# Nanobody variants against plasmid stabilization system protein

The target was a plasmid stabilization system protein from Burkholderiaceae.

Target sequence: MTYRVRYTRAARADLVRLYQVLLEQDLDAAARALDAIHRGVDVLRTFPFTCRKAEGENPFLRELIVSFGSSGYVVLFEIEEGHTVAILAVRSQREEDYY

Starting nanobody, numbered sequentially along the chain: QVQLVESGGGMVQPGGSLRLSCAASGFFVVFWDMSWVRRAPGKGPEWVSYISALSLETDYADSVKGRFTISRDNAKNTLYLQMNSLKPEDTALYYCARLPDPDDPDSKPIWGQGTQVTVSS

Predicted structure:
């Protein structure tokens, strides 16, 4: 069983913000970080329920942890009807909350 | 300002290959659904290929499947169309497009100026 993955406008804006910060420092690191996020998100096509539940009572709201170097990223997503995963937000592990 | 600039077109014999480039500015290609569309002389636009945001999905018109490959280079912010086994019927002005954001009803496609591909014996 395979899920379709879509990115919300907010999630895309988060990725642009994170990518721009990395580009200013190291172009290759920015590309590798985005690739790491893509590979992590690709797991959600098959195994979205294996990720931890986000805070709150909605069992379909989940977080994917993506390791990258000495840090990483947290991807907030929701498992929707029709075998769809919606990526809602992305933050670095150094950030306290989503935008 | 958002801009797309295509290049790499030219004249080629049947069976030949070309790689089209679409350089983007004002936005990052990797975060948008992107497409190639072509317009043959005297005809309307024909969709050729699609690549989703973050490269999760690609698709092709039946007429080009197995011969054309869409890709992008995030470091160069450039979309590509590799065209192999070219046929005279592939002769057209090729455009790249940034597709509308499905979550924004006011979002509109952005087009480049096009690059001419001519396949003739």
């Amino acid at each position: 069983m395979t899920y379709r993955v879509r990115y919300t406008r907010a999630a895309r804006a988060d990725l642009v913000r994170l990518y721009q910060v990395l580009l200013e420092q190291d172009l290759d690191a920015a590309a590798r970080a985005l690739d790491a996020i893509h590979r992590g998100v690709d797991v959600l096509r098959t195994f979205p329920f294996t990720c931890r539940k986000a805070e709150g009572e909605n069992p379909f709201l989940r977080e994917l942890i993506v390791s990258f170097g000495s840090s990483g990223y947290v991807v907030l997503f929701e498992i929707e009807e029709g075998h769809t995963v919606a990526i809602l937000a992305v933050r670095s592990q150094r950030e306290e909350d989503y935008y | 300002q958002v801009q797309l600039v295509e290049s790499g077109g030219g004249m080629v014999q049947p069976g030949g290959s070309l790689r089209l480039s679409c350089a983007a500015s004002g936005f990052f290609v990797v975060f948008w659904d992107m497409s190639w569309v072509r317009r043959a002389p005297g005809k309307g636009p024909e969709w050729v290929s699609y690549i989703s945001a973050l490269s999760l999905e690609t698709d092709y018109a039946d007429s080009v499947k197995g011969r054309f490959t869409i890709s992008r280079d995030n470091a160069k912010n450039t979309l590509y169309l590799q065209m192999n086994s070219l046929k005279p019927e592939d002769t057209a002005l090729y455009y790249c497009a940034r597709l509308p954001d499905p979550d924004d009803p006011d979002s509109k496609p952005i087009w480049g100026q096009g690059t001419q591909v001519t396949v003739s014996s």

All structures and changes in binding described here are computational predictions, not experimental observations.

## 1. V30M and F31W

The CDR1 mutations V30M and F31W reduced predicted binding relative to the starting design, which stayed the running best. Both enlarged a hydrophobic side chain. Neither design could be placed reliably on the target, so contacts could not explain the difference.

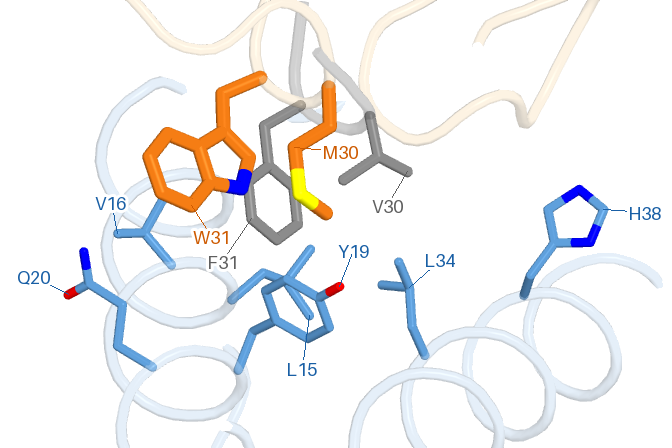
V30M and F31W (old side chains gray, new ones orange) beside target Leu15, Val16, Tyr19 and Leu34 (blue). In every panel, a dashed line is a polar contact in that particular model; some don't hold up in repeat predictions, and the text doesn't count them.

## 2. D103E

D103E, in CDR3, was computed to be favorable and was carried forward. Unlike the start, this variant had a defined pose, in which Glu103 formed a salt bridge with target Arg6 and lay against target Tyr7, Thr8 and Arg9. The mutation kept the negative charge and lengthened its reach, but without a reliable starting pose the reason for the gain was uncertain.

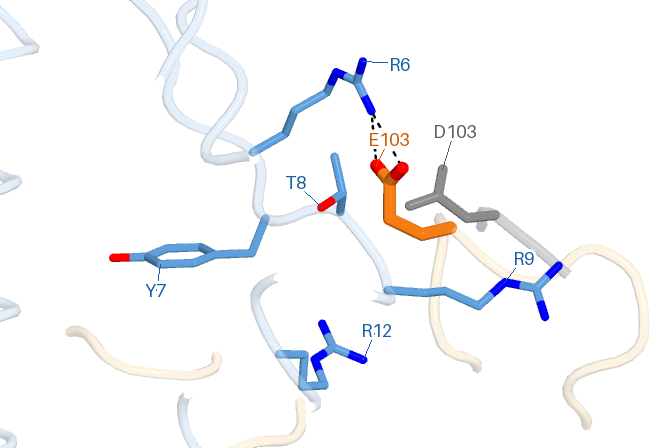
D103E with target Arg6, Tyr7, Thr8, Arg9 and Arg12.

## 3. L54M, L56H and E57W

Three CDR2 mutations, L54M, L56H and E57W, gave a far better predicted binder, which became the running best. Leu54 had rested on target Tyr7 and Leu15. Met54 reached target Tyr7, Leu34, Ile37 and His38, and kept the backbone hydrogen bond to His38.

Leu56 had only grazed target His38, whereas His56 settled among target Val5, Tyr7, His38, Val41 and Asp42, hydrogen bonding to Tyr7, Asp42 and, through its backbone, Arg45. Trp57 lay against target Arg4 and Val5, where Glu57 had made no lasting contact.

Elsewhere, binder Trp32, Ala53 and Asn74 gained packing, while Ser55, Ala75 and Glu103 lost some. A flexible methionine plausibly suited the hydrophobic helix surface and a histidine its polar edge, but the three contributions were not separated.

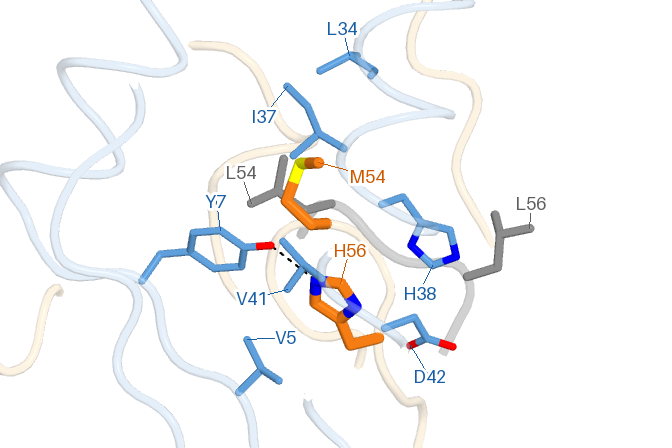
L54M and L56H among target Tyr7, Leu34, Ile37, His38, Val41 and Asp42.

## 4. S55D and D101S

With S55D in CDR2 and D101S in CDR3, predicted binding was greatly reduced and no reliable pose remained. Ser55 had only brushed target His38, but Asp101 had formed salt bridges with target Arg9 and Arg12. A neutral serine cannot supply that charge pairing, a likely cause, although the new acid at position 55 may also have mattered.

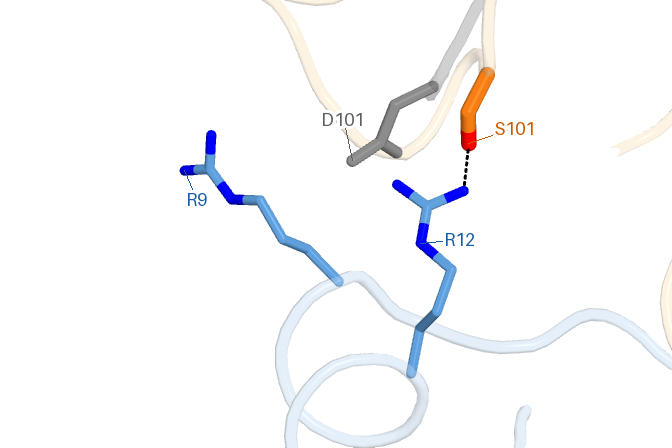
D101S beside target Arg9 and Arg12.

## 5. F31Q, W57I and D101T

The variant with one mutation in each CDR, F31Q, W57I and D101T, was a much poorer predicted binder, and its placement was uncertain. Phe31 had nestled against target Arg12, Leu15, Val16, Tyr19 and Leu34, a largely hydrophobic patch that would be expected to suit glutamine poorly. Thr101 removed the charge that had paired with the target arginines, and Ile57 removed the ring beside target Arg4 and Val5. Any of these could have contributed.

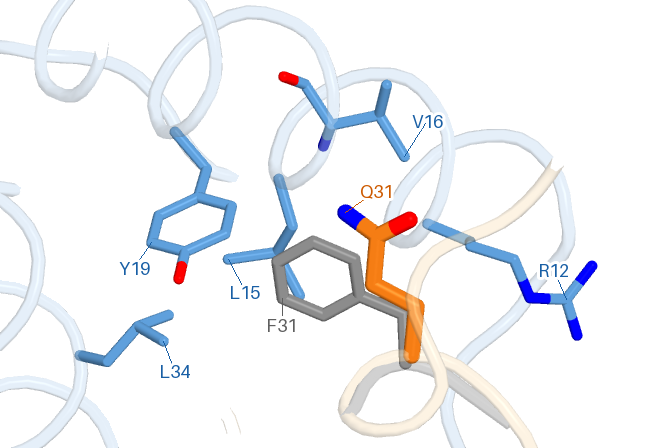
F31Q near target Leu15, Val16, Tyr19 and Leu34, with the variant laid onto the earlier design's pose.

## 6. F31Y and S55R

Together, F31Y and S55R were computed to be strongly unfavorable, and the model found no dependable pose. Tyrosine kept the ring of binder Phe31 but added a hydroxyl, which may have been costly to bury among hydrophobic target residues. Arg55 added bulk and charge near target His38, so this variant alone could not assign the loss.

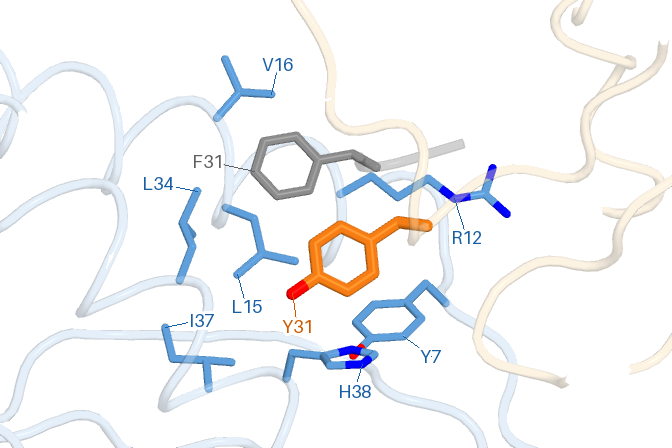
F31Y surrounded by target Tyr7, Leu15, Val16, Leu34 and Ile37.

## 7. F31P, S55T and E103D

Predicted binding fell sharply with F31P, S55T and E103D, and the pose was unresolved. Proline removed the aromatic ring from the target's hydrophobic patch and may also have distorted CDR1. That seemed a likelier cause than the conservative mutations at binder positions 55 and 103, though none was isolated.

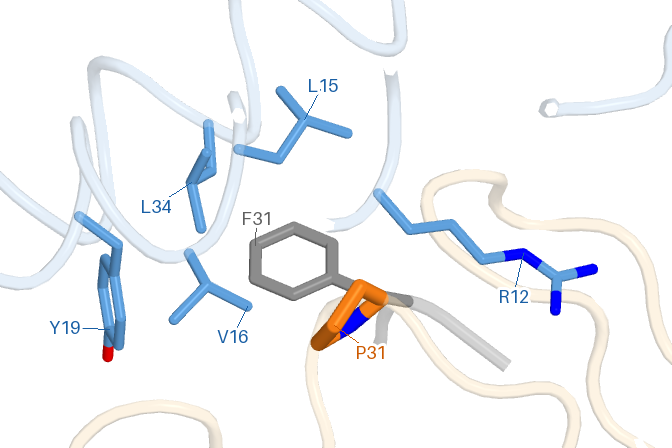
F31P facing target Arg12, Leu15, Val16, Tyr19 and Leu34.

## 8. A53M and E103D

A53M in CDR2, paired with E103D, improved predicted binding, and both entered the running best. Ala53 had touched only target Tyr7, while the longer Met53 also reached target Arg12, against which binder Phe31 no longer packed.

Asp103, the starting residue restored, gave up contact with target Thr8 but kept the salt bridge to Arg6 and the hydrogen bond to the backbone of Arg9. Either acid could therefore serve this site. The extra methionine packing was a plausible, unproven source of the gain.

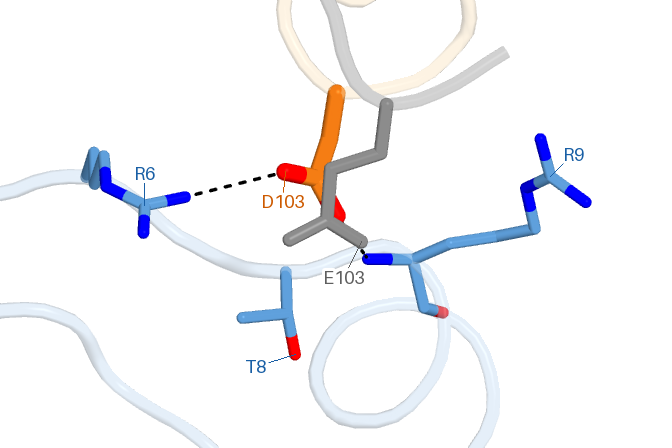
E103D next to target Arg6, Thr8 and Arg9.

## 9. S55K and H56Y

The adjacent CDR2 mutations S55K and H56Y produced a far poorer predicted binder. Lys55, like the serine, hardly met target His38. Tyr56 kept much of the histidine's packing and its hydrogen bond to target Tyr7, but lost the hydrogen bonds to target Asp42 and Arg45 and the contact with Val5. The longer ring probably could not reproduce histidine's bonding geometry.

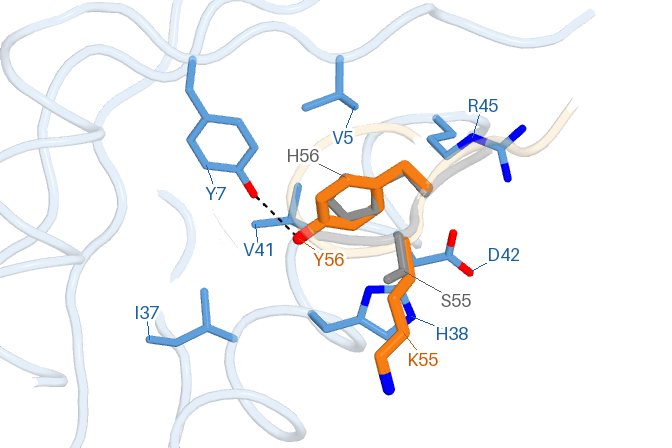
S55K and H56Y with target Val5, Tyr7, His38, Asp42 and Arg45.

## 10. M54L, W57E and K108R

M54L, W57E and K108R left predicted binding essentially unchanged and were not kept. Leu54 lost packing against target Leu34, Ile37 and His38. Glu57 formed a salt bridge with target Arg45, which Trp57 only skimmed in the running best, and neither residue at CDR3 position 108 engaged the target steadily. The new charge pair may have offset the lost packing, or both effects may have been small.

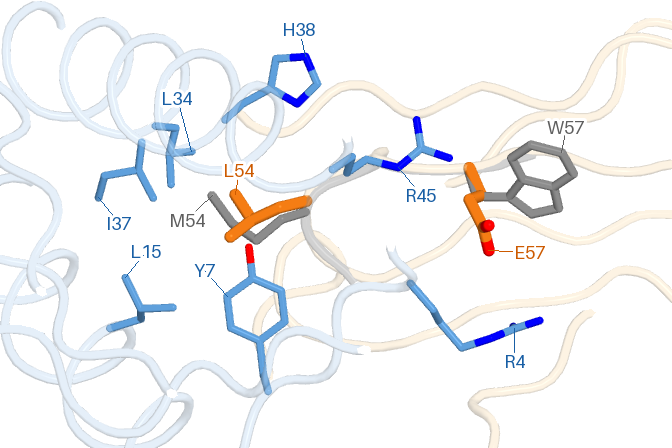
M54L and W57E near target Tyr7, Leu34, Ile37, His38 and Arg45.

## 11. F28Q, H56Y and D103E

Combining F28Q, H56Y and D103E was computed to be highly unfavorable. In CDR1, Phe28 had covered target Val16, Tyr19, Gln20 and Leu23, of which Gln28 retained only Tyr19. Tyr56 left the histidine's network, touching target His38 and hydrogen bonding to target Asp35 instead. Glu103 still paired with target Arg6, so the loss more likely arose at binder positions 28 and 56.

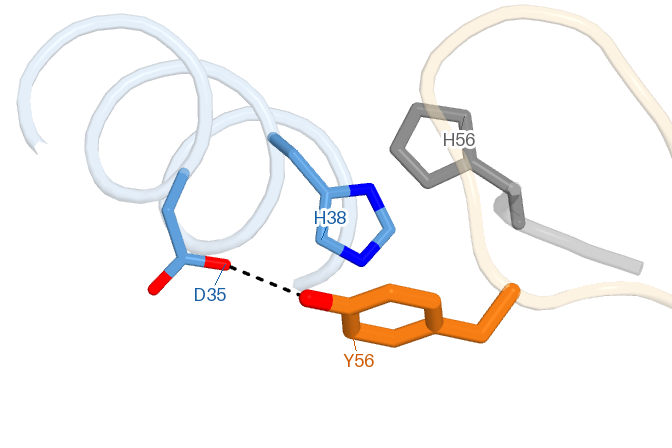
H56Y beside target Asp35 and His38, with the old binder laid onto the new pose.

## 12. W32D, M54Y and H56K

Predicted binding was much reduced by W32D in CDR1 with M54Y and H56K in CDR2, and the variant had no trustworthy pose. Asp32 removed the broad ring that had lain against target Arg12, Tyr54 replaced a flexible side chain with a rigid one, and Lys56 was unlikely to reproduce the histidine's contacts. Offering charges opposite to target Arg12 and Asp42 was apparently not enough.

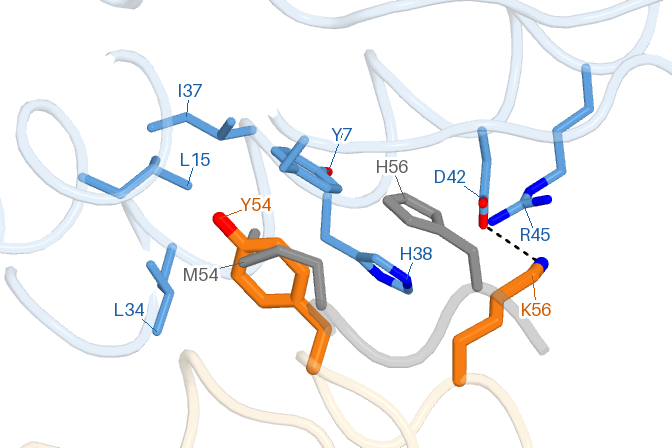
M54Y and H56K among target Tyr7, Leu34, His38, Asp42 and Arg45.

## 13. S55R

On its own, S55R was computed to be about neutral, and the running best kept Ser55. Arg55 lay against target His38 and hydrogen bonded to it, where serine had made only glancing contact, yet this brought no clear benefit. The tolerance for arginine pointed to F31Y as the main problem in variant 6, although the backgrounds differed slightly.

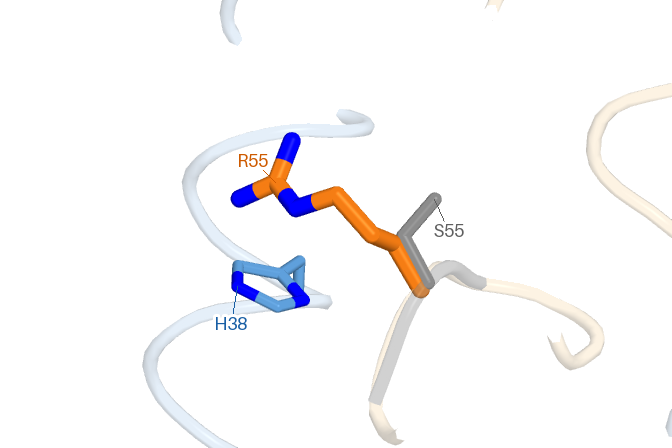
S55R alongside target His38.

## 14. F28Y, W32Y and M54L

F28Y, W32Y and M54L made the nanobody a much poorer predicted binder. Tyr28 kept the phenylalanine's partners and Tyr32 still lay against target Arg12, while Leu54 again lost packing on target Leu34, Ile37 and His38. Since M54L had been tolerated in variant 10, the contacts did not fully explain the drop. The smaller ring at position 32, or leucine without an accompanying Glu57, may have been responsible.

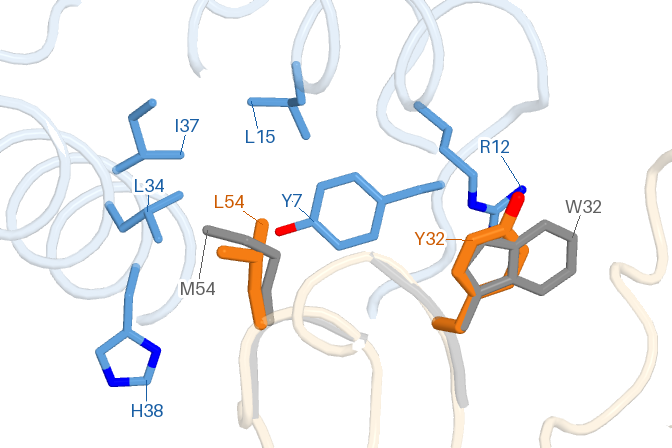
W32Y and M54L with target Tyr7, Arg12, Leu34, Ile37 and His38.

## 15. D104P

Predicted binding was about the same after the CDR3 mutation D104P, which was not carried forward. Asp104 had packed against target Arg9 and formed a salt bridge with it, whereas Pro104 held that arginine by a backbone hydrogen bond. Packing on target Arg12 shifted from binder Asp101 to Phe31. The charge at position 104 thus appeared replaceable.

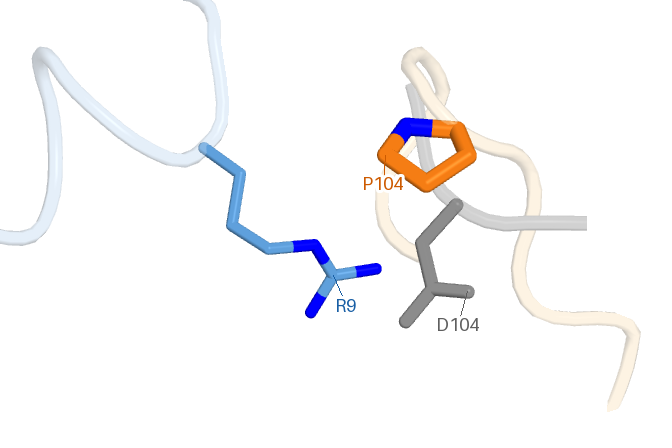
D104P next to target Arg9.

## 16. W32R and D103N

The pair W32R and D103N was computed to be very unfavorable. Arg32 still touched target Arg12, but brought like charges together. Asn103 hydrogen bonded to the backbone of target Tyr7 but lost the salt bridge to Arg6, and binder Asp104 also lost its bridge to target Arg9. Both mutations made the binder more positive, which probably suited this arginine-rich surface poorly.

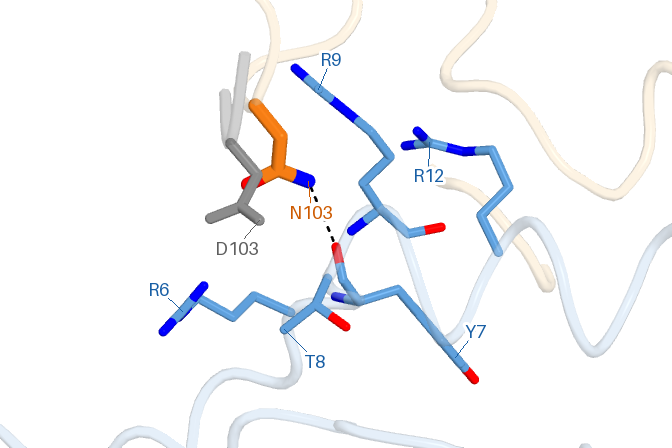
D103N near target Arg6, Tyr7, Thr8, Arg9 and Arg12.

## 17. F28Y

F28Y alone made no appreciable difference to predicted binding, and Phe28 was retained. Both rings covered target Val16, Tyr19, Gln20 and Leu23, so this site seemed to have room for a hydroxyl. That suggested the loss in variant 14 came mainly from W32Y, M54L or their combination.

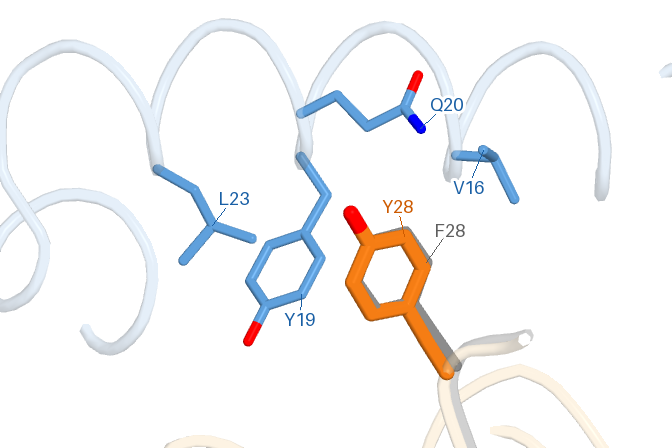
F28Y against target Val16, Tyr19, Gln20 and Leu23.

## The overall best design

Variant 8 was the best overall, a far better predicted binder than the start, with a confidently modelled interface. It carried A53M, L54M, L56H and E57W, with position 103 back at aspartate.

Final sequence: QVQLVESGGGMVQPGGSLRLSCAASGFFVVFWDMSWVRRAPGKGPEWVSYISMMSHWTDYADSVKGRFTISRDNAKNTLYLQMNSLKPEDTALYYCARLPDPDDPDSKPIWGQGTQVTVSS

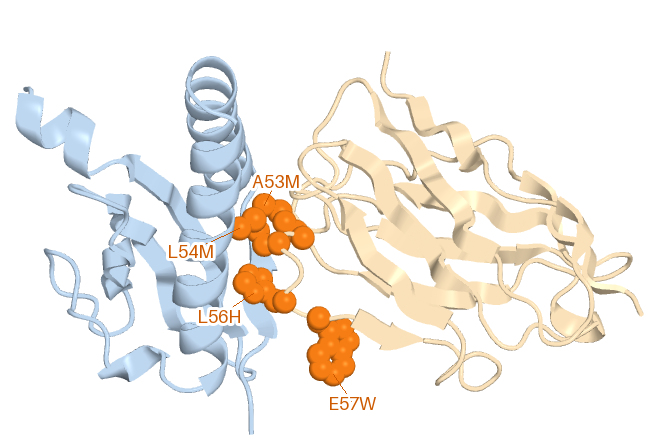
The final complex, with the target pale blue, the binder pale orange and side chains that differ from the start as orange spheres.

## What the target wants from a binder

In CDR1, the predictions favored aromatic residues: Phe or Tyr at 28 over target Val16, Tyr19 and Leu23, Phe31 in the hydrophobic patch around target Leu15 and Leu34, and Trp32 against target Arg12.

In CDR2, they favored Met53 and Met54 around target Tyr7, although Leu54 was tolerated in a variant that also carried Glu57. His56 combined packing with hydrogen bonds to target Tyr7, Asp42 and Arg45.

In CDR3, they favored acids facing the target's arginines, chiefly Asp101 at Arg12 and Asp or Glu at 103 beside Arg6. Binder positions 55, 57, 104 and 108 each accepted at least one substitution.

Mostly on evidence from combined mutations, the predictions argued against replacing binder Phe31, Trp32 or His56, removing the ring at 28, neutralizing 101 or 103, or placing positive charge next to target Arg12.